Biochemist: The target is an HTH LytTR-type domain-containing protein from Emticicia: MKNLDHTSNCIVTKSDKLKKSQIKLHCSNKFVNVPVDKIVRLEGDCNYTVVHTQNKKYISARTLKHYEGILDDSYFIRVHKSHLVNILYAKGLDIQASSSAIAFDGGKNIEISRRKVKAVIEKFDFYKKS

The starting design is a 68-residue minibinder: QMSPADMRRIDRIFGMTLDYQRQRAAVEREARRDLAHLSNRTIRKVIRVIRKVEPELADFVLRYLRAR

Predicted structure:
Amino acid sequence: MKNLDHTSNCIVTKSDKLKKSQIKLHCSNKFVNVPVDKIVRLEGDCNYTVVHTQNKKYISARTLKHYEGILDDSYFIRVHKSHLVNILYAKGLDIQASSSAIAFDGGKNIEISRRKVKAVIEKFDFYKKS
Amino acid sequence: QMSPADMRRIDRIFGMTLDYQRQRAAVEREARRDLAHLSNRTIRKVIRVIRKVEPELADFVLRYLRAR
């Protein structure tokens, strides 16, 4: 819903013409459904995953590898052993010989593993074309 | 080294991040019960993880650790 819910402007024609994909997050003894297009990045910590969305952050009792296996690899790229990122939210790349990073809103820079740098550049260029 | 019981306690504490803002007092009461069984080392790990998603609950757990 972009600009709002007016009492007189409720969209009656259910415009779920294309229902957004959702995934189920395993959070303790609960399941939380999250729109995939709201997921910015996922961060592994031991056997748990911190899921960063535009609205909220979650701690899930599943590994980063679990989510890597179910999220669309067209948008979600494993940039580091501990980081799976949605390339559509990336703001830029800082590519250096000694280390490289991918930048997100709020000044957050995520390290890119050396062997992943080429693939990340290709994916970034494909979607961002800046 | 964590027992299966401790792992379940950690899991419950992580889940408390979902409800903390809505039910602060109730969550803090539940958290005290699980924290009482965890070592200081384990509690510091818990703080590190929950701070990423719910800093105010992390602050509560830190205060608990310091008072212990």
């Amino acid at each position: 819903m972009k600009n709002l819910d007016h009492t007189s402007n409720c969209i009656v024609t259910k415009s779920d013409k294309l229902k957004k994909s959702q995934i189920k997050l395993h959070c303790s003894n609960k399941f939380v459904n999250v729109p995939v297009d709201k997921i910015v990045r996922l961060e592994g910590d031991c056997n748990y995953t911190v899921v960063h969305t535009q609205n909220k952050k979650y701690i899930s009792a599943r590994t980063l590898k679990h989510y890597e296996g179910i999220l669309d690899d067209s948008y979600f790229i494993r940039v580091h052993k501990s980081h799976l990122v949605n390339i559509l939210y990336a703001k830029g790349l800082d590519i250096q010989a000694s280390s490289s990073a991918i930048a997100f809103d709020g000044g957050k820079n995520i390290e890119i593993s050396r062997r992943k740098v080429k693939a990340v550049i290709e994916k970034f260029d494909f979607y961002k074309k800046s | 080294q964590m027992s299966p019981a401790d792992m379940r306690r950690i899991d419950r504490i992580f889940g408390m991040t979902l409800d903390y803002q809505r039910q602060r007092a109730a969550v803090e009461r539940e958290a005290r019960r699980d924290l009482a069984h965890l070592s200081n080392r384990t509690i510091r790990k818990v703080i590190r993880v929950i701070r990423k998603v719910e800093p105010e609950l992390a602050d509560f757990v830190l205060r608990y650790l310091r008072a212990r």

How does it sit?

Structural biologist: Every structure and outcome here reflects a computed prediction, not a measurement. On binder helix 1, Phe14 rests against target Tyr48 and Ile59, and Leu18 against target Val32 and Tyr58. On helix 3, Val49, Ile50 and Val53 gather around target Ile59, while Arg48 and Lys52 pair with target Asp45, and Lys52 also with target Glu43. Each candidate is compared with its parent, the best design so far.

Biochemist: What about binder Leu18 to Glu with Val49 to Phe?

Structural biologist: That pair is computed to be unfavorable. Both original residues make hydrophobic contacts, and the candidate cannot be placed reliably. A charge beside target Val32 and Tyr58, or extra bulk against target Ile59, could be responsible.

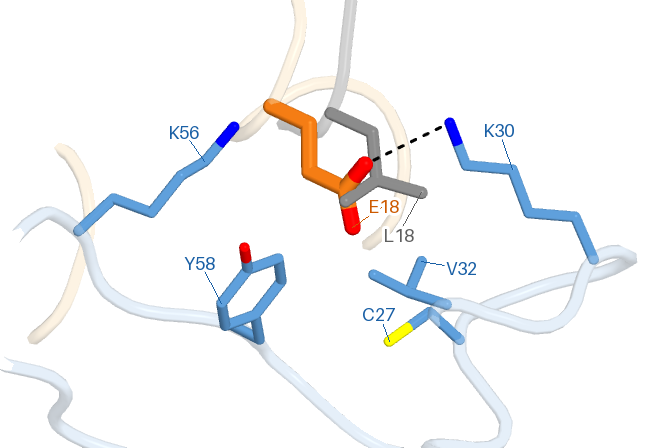
Leu18 to Glu, with the old side chain gray, the new one orange, and target residues including Val32 and Tyr58 blue. These views use one predicted model apiece and draw its polar contacts as dashes; the discussion ignores those that don't recur across predictions.

Biochemist: And Asp19 to Glu?

Structural biologist: It is computed to be unfavorable. On helix 1, Asp19 forms a salt bridge with target Lys30. Glutamate keeps the charge but yields no dependable pose, so length may matter.

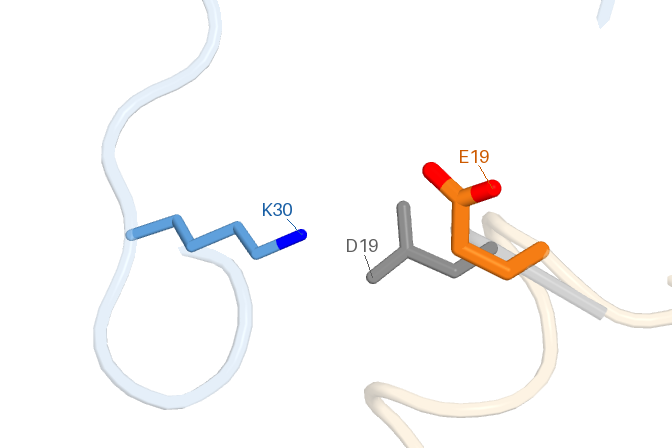
Asp19 to Glu, with target Lys30.

Biochemist: What does Phe14 to Ser do?

Structural biologist: The computed effect is unfavorable. Small, polar serine probably cannot replace the ring's packing against target Tyr48 and Ile59, and the binder's placement becomes uncertain.

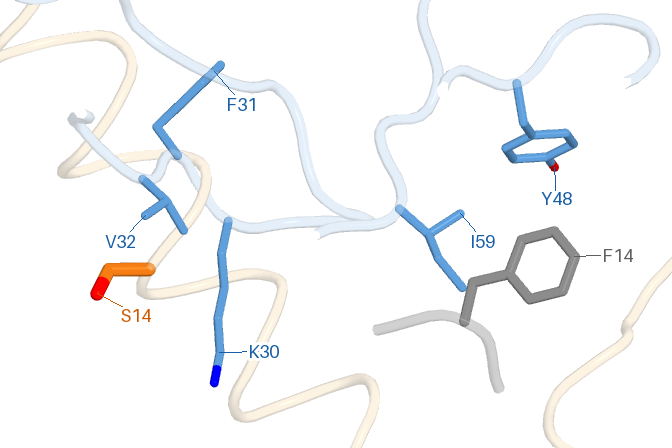
Phe14 to Ser, overlaid on the parent's pose near target Tyr48 and Ile59.

Biochemist: Arg12 to Lys together with Leu18 to Gln?

Structural biologist: Together they are computed to be unfavorable, with no clear docking. Arg12, on helix 1, only grazes target Ser28, so I suspect the loss of leucine's hydrophobic contacts, though the edits aren't separated.

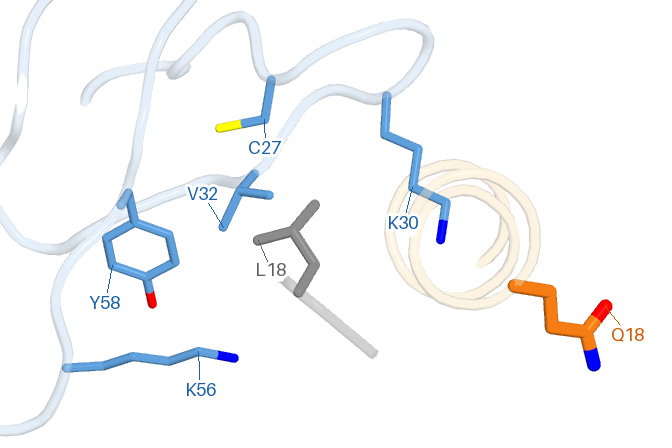
Leu18 to Gln, overlaid on the parent's pose near target Val32 and Tyr58.

Biochemist: How does Thr17 to Met fare?

Structural biologist: This candidate is computed to be unfavorable. Thr17, on helix 1, just brushes target Ile59. Methionine might crowd that edge, but there is no trustworthy pose to confirm it.

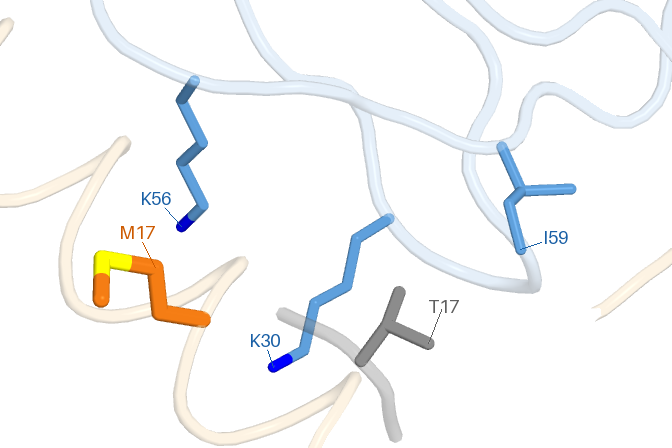
Thr17 to Met, overlaid on the parent's pose near target Lys30, Lys56 and Ile59.

Biochemist: And Thr17 to Lys?

Structural biologist: Lysine, too, is computed to be unfavorable and leaves the complex unresolved. Since a neutral and a charged replacement both lose, their shared length is a likelier cause than charge alone.

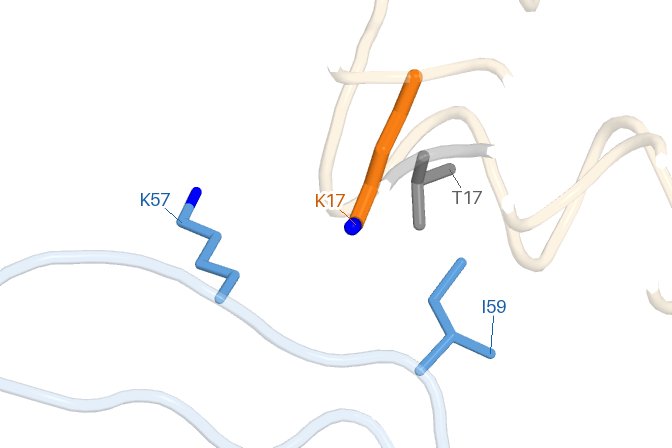
Thr17 to Lys, with target Lys57 and Ile59.

Biochemist: What about Phe14 to Pro?

Structural biologist: It is computed to be unfavorable, without a convincing pose. Proline may distort helix 1, but like serine it also removes the ring that lay against target Tyr48 and Ile59.

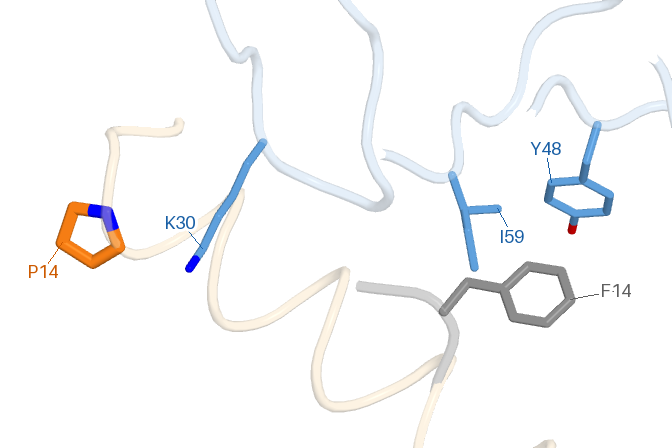
Phe14 to Pro, overlaid on the parent's pose near target Tyr48 and Ile59.

Biochemist: Arg12 to Asn with Val53 to Leu?

Structural biologist: The computed outcome is unfavorable, and the docking unclear. Binder Val53 fits against target Lys57 and Ile59, where leucine may be too long. Changing Arg12, beside target Ser28, could also contribute.

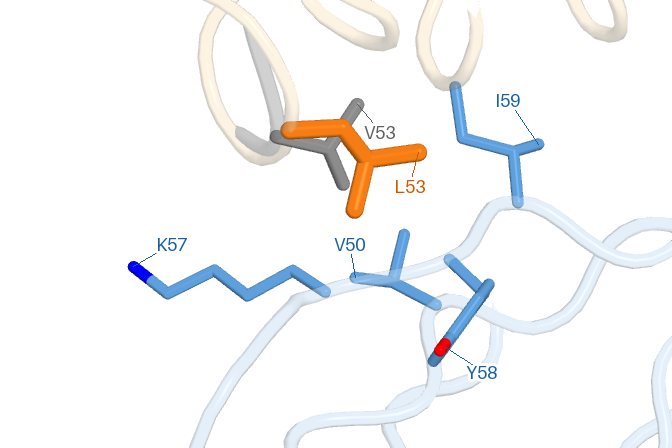
Val53 to Leu, overlaid on the parent's pose near target Lys57 and Ile59.

Biochemist: Suppose we take Asp11 to Glu and Asp19 to Glu.

Structural biologist: Lengthening both is computed to be unfavorable. The parent has a backbone hydrogen bond between Asp11, on helix 1, and target Ser28, while this candidate's contacts can't be trusted. The Asp19 edit loses by itself, so Glu11 need not be to blame.

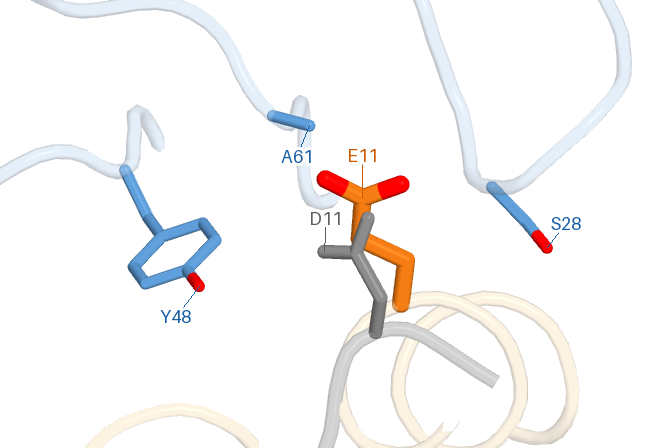
Asp11 to Glu, with target Ser28, Tyr48 and Ala61.

Biochemist: And Phe14 to Glu?

Structural biologist: That is computed to be unfavorable, again with no settled placement. A carboxylate is a poor partner for target Tyr48's ring and Ile59. Serine, proline and glutamate all point to lost hydrophobic packing as the likely cost.

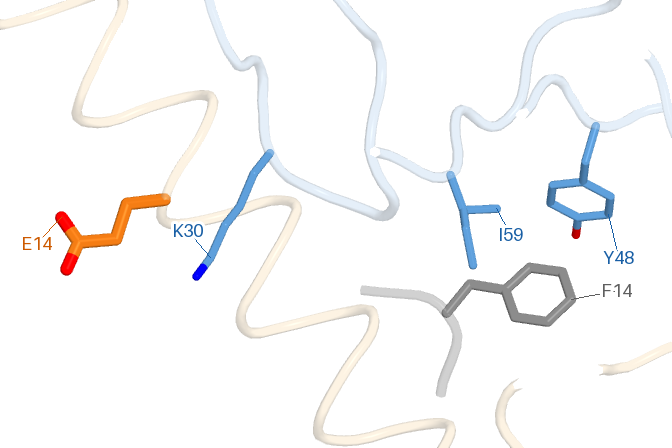
Phe14 to Glu, overlaid on the parent's pose near target Tyr48 and Ile59.

Biochemist: What about Asp11 to Trp with Val49 to Ile?

Structural biologist: The pair is computed to be roughly neutral, so the parent stays. Trp11 keeps the backbone hydrogen bond and lies against target Ser28, Tyr48, Ser60 and Ala61. Ile49 retains target Ile59 and adds target Asp45 and Tyr48. The contacts don't explain why this broader packing brings no gain.

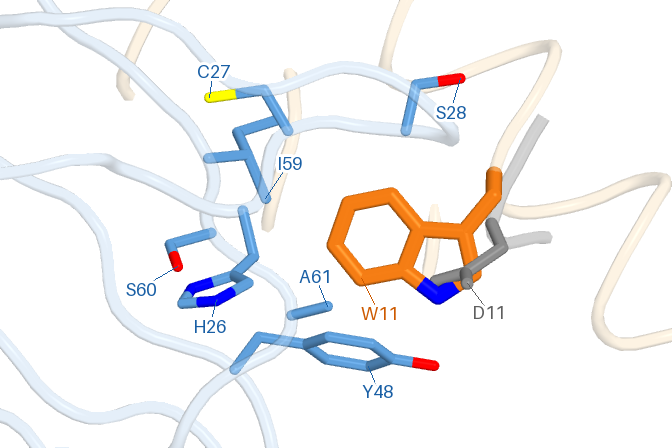
Asp11 to Trp, with target residues including Ser28, Tyr48, Ser60 and Ala61.

Biochemist: Leu18 to Gln with Arg48 to His?

Structural biologist: This combination is computed to be unfavorable, and its pose is unreliable. Glutamine brings polarity toward target Val32 and Tyr58, while shorter, mostly neutral histidine is unlikely to keep binder Arg48's salt bridge to target Asp45. Either could matter.

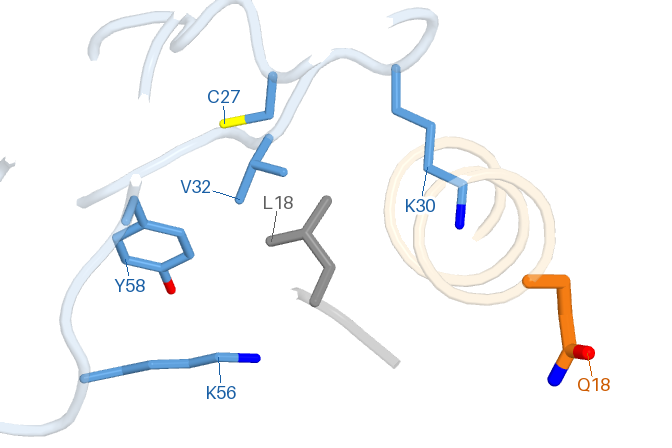
Leu18 to Gln, superimposed on the parent's pose beside target Val32 and Tyr58.

Biochemist: How about Gly15 to Ser?

Structural biologist: Serine there is computed to be unfavorable. Gly15, on helix 1, skims target Ser28. There may be little room for a side chain, though the candidate's placement is too doubtful to tell.

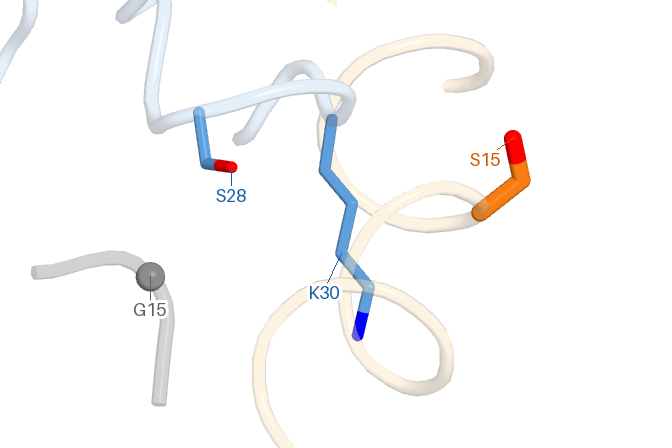
Gly15 to Ser, overlaid on the parent's pose near target Ser28 and Lys30.

Biochemist: And Arg24 to Pro?

Structural biologist: It is computed to be strongly favorable, and this candidate replaces the starting design as parent. Neither residue, on helix 2, keeps a steady contact with the target, so contacts don't explain the gain. Proline restricts the backbone and might help position the binding helices.

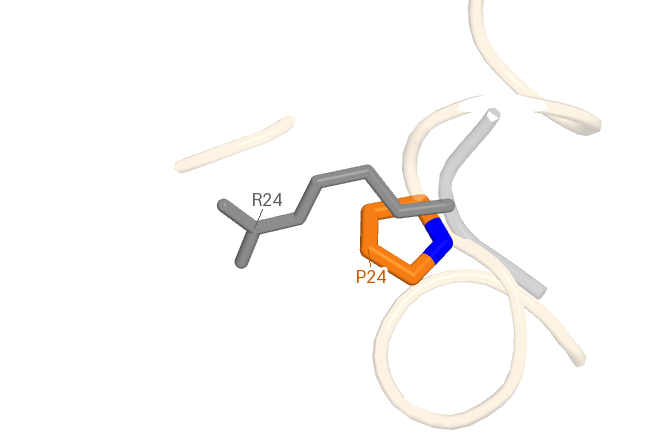
Arg24 to Pro, with no target residue close enough to draw.

Biochemist: What does Lys45 to Phe do?

Structural biologist: Added to Pro24, it is computed to be favorable by a large margin and is carried forward. On helix 3, Lys45 had no lasting target contact, whereas Phe45 settles against target Cys46 and Tyr48. The ring probably extends the hydrophobic interface over that loop cysteine and strand tyrosine.

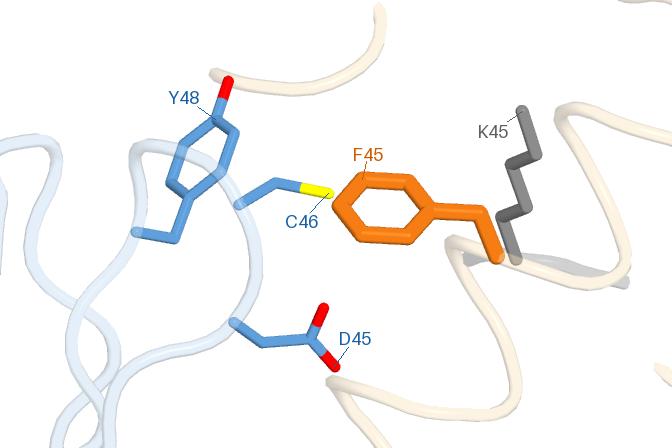
Lys45 to Phe, with target Asp45, Cys46 and Tyr48.

Biochemist: Met7 to Arg with Ile10 to Val?

Structural biologist: These helix 1 edits are computed to be favorable, and both are kept. Met7 grazed target Tyr48, and Arg7 lightly touches target Asn47 as well. Val10, though smaller, packs against that tyrosine where Ile10 only brushed it. Elsewhere, binder Asp11 loses its backbone hydrogen bond to target Ser28, and binder Ile50 its packing with target Ile59. A closer fit around the tyrosine may outweigh those losses, but neither edit can be credited alone.

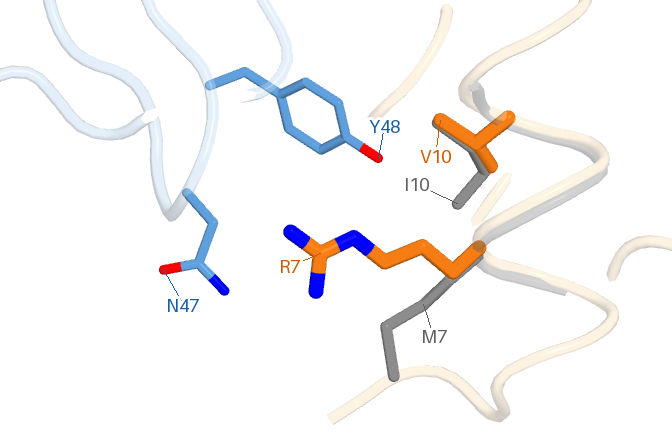
Met7 to Arg and Ile10 to Val, with target Asn47 and Tyr48.

Biochemist: Which design is best overall?

Structural biologist: The one carrying Arg7, Val10, Pro24 and Phe45: QMSPADRRRVDRIFGMTLDYQRQPAAVEREARRDLAHLSNRTIRFVIRVIRKVEPELADFVLRYLRAR

It is computed to be far more favorable than the start, with a confidently predicted interface.

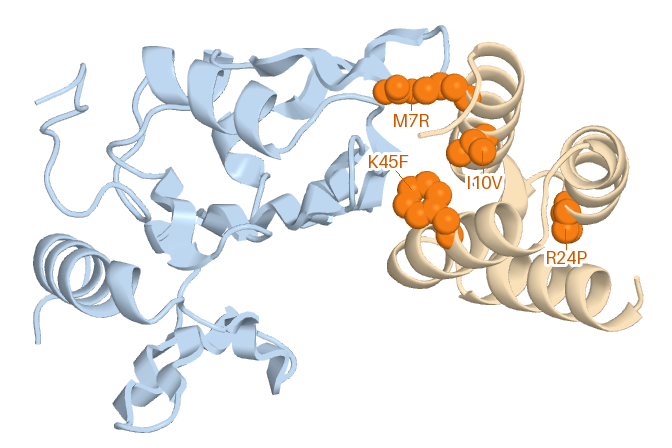
The final complex, with the target pale blue, the binder pale orange, and side chains that differ from the start as orange spheres.

Biochemist: So what does this target want from a binder?

Structural biologist: The predictions favor hydrophobic cover over target Tyr48 and Ile59. Aromatic binder Phe14 spans both. Binder Phe45 and Val10 flank the tyrosine, to which Asp11 hydrogen-bonds, and compact Val49 and Val53 meet the isoleucine. Alongside, binder Leu18 supplies a nonpolar side chain for target Tyr58, while binder Arg48 and Lys52 offer long, positive ones to the target's acidic Glu43 and Asp45 patch. Away from the interface, proline is favored at binder position 24.

On the binder, the predictions argue against removing the ring at 14, putting long side chains at 17, or using serine at 15. Glutamate at 19 is also disfavored, although Asp19's salt bridge is absent from the final interface. Polar residues at 18 look risky, but they appear only alongside other edits.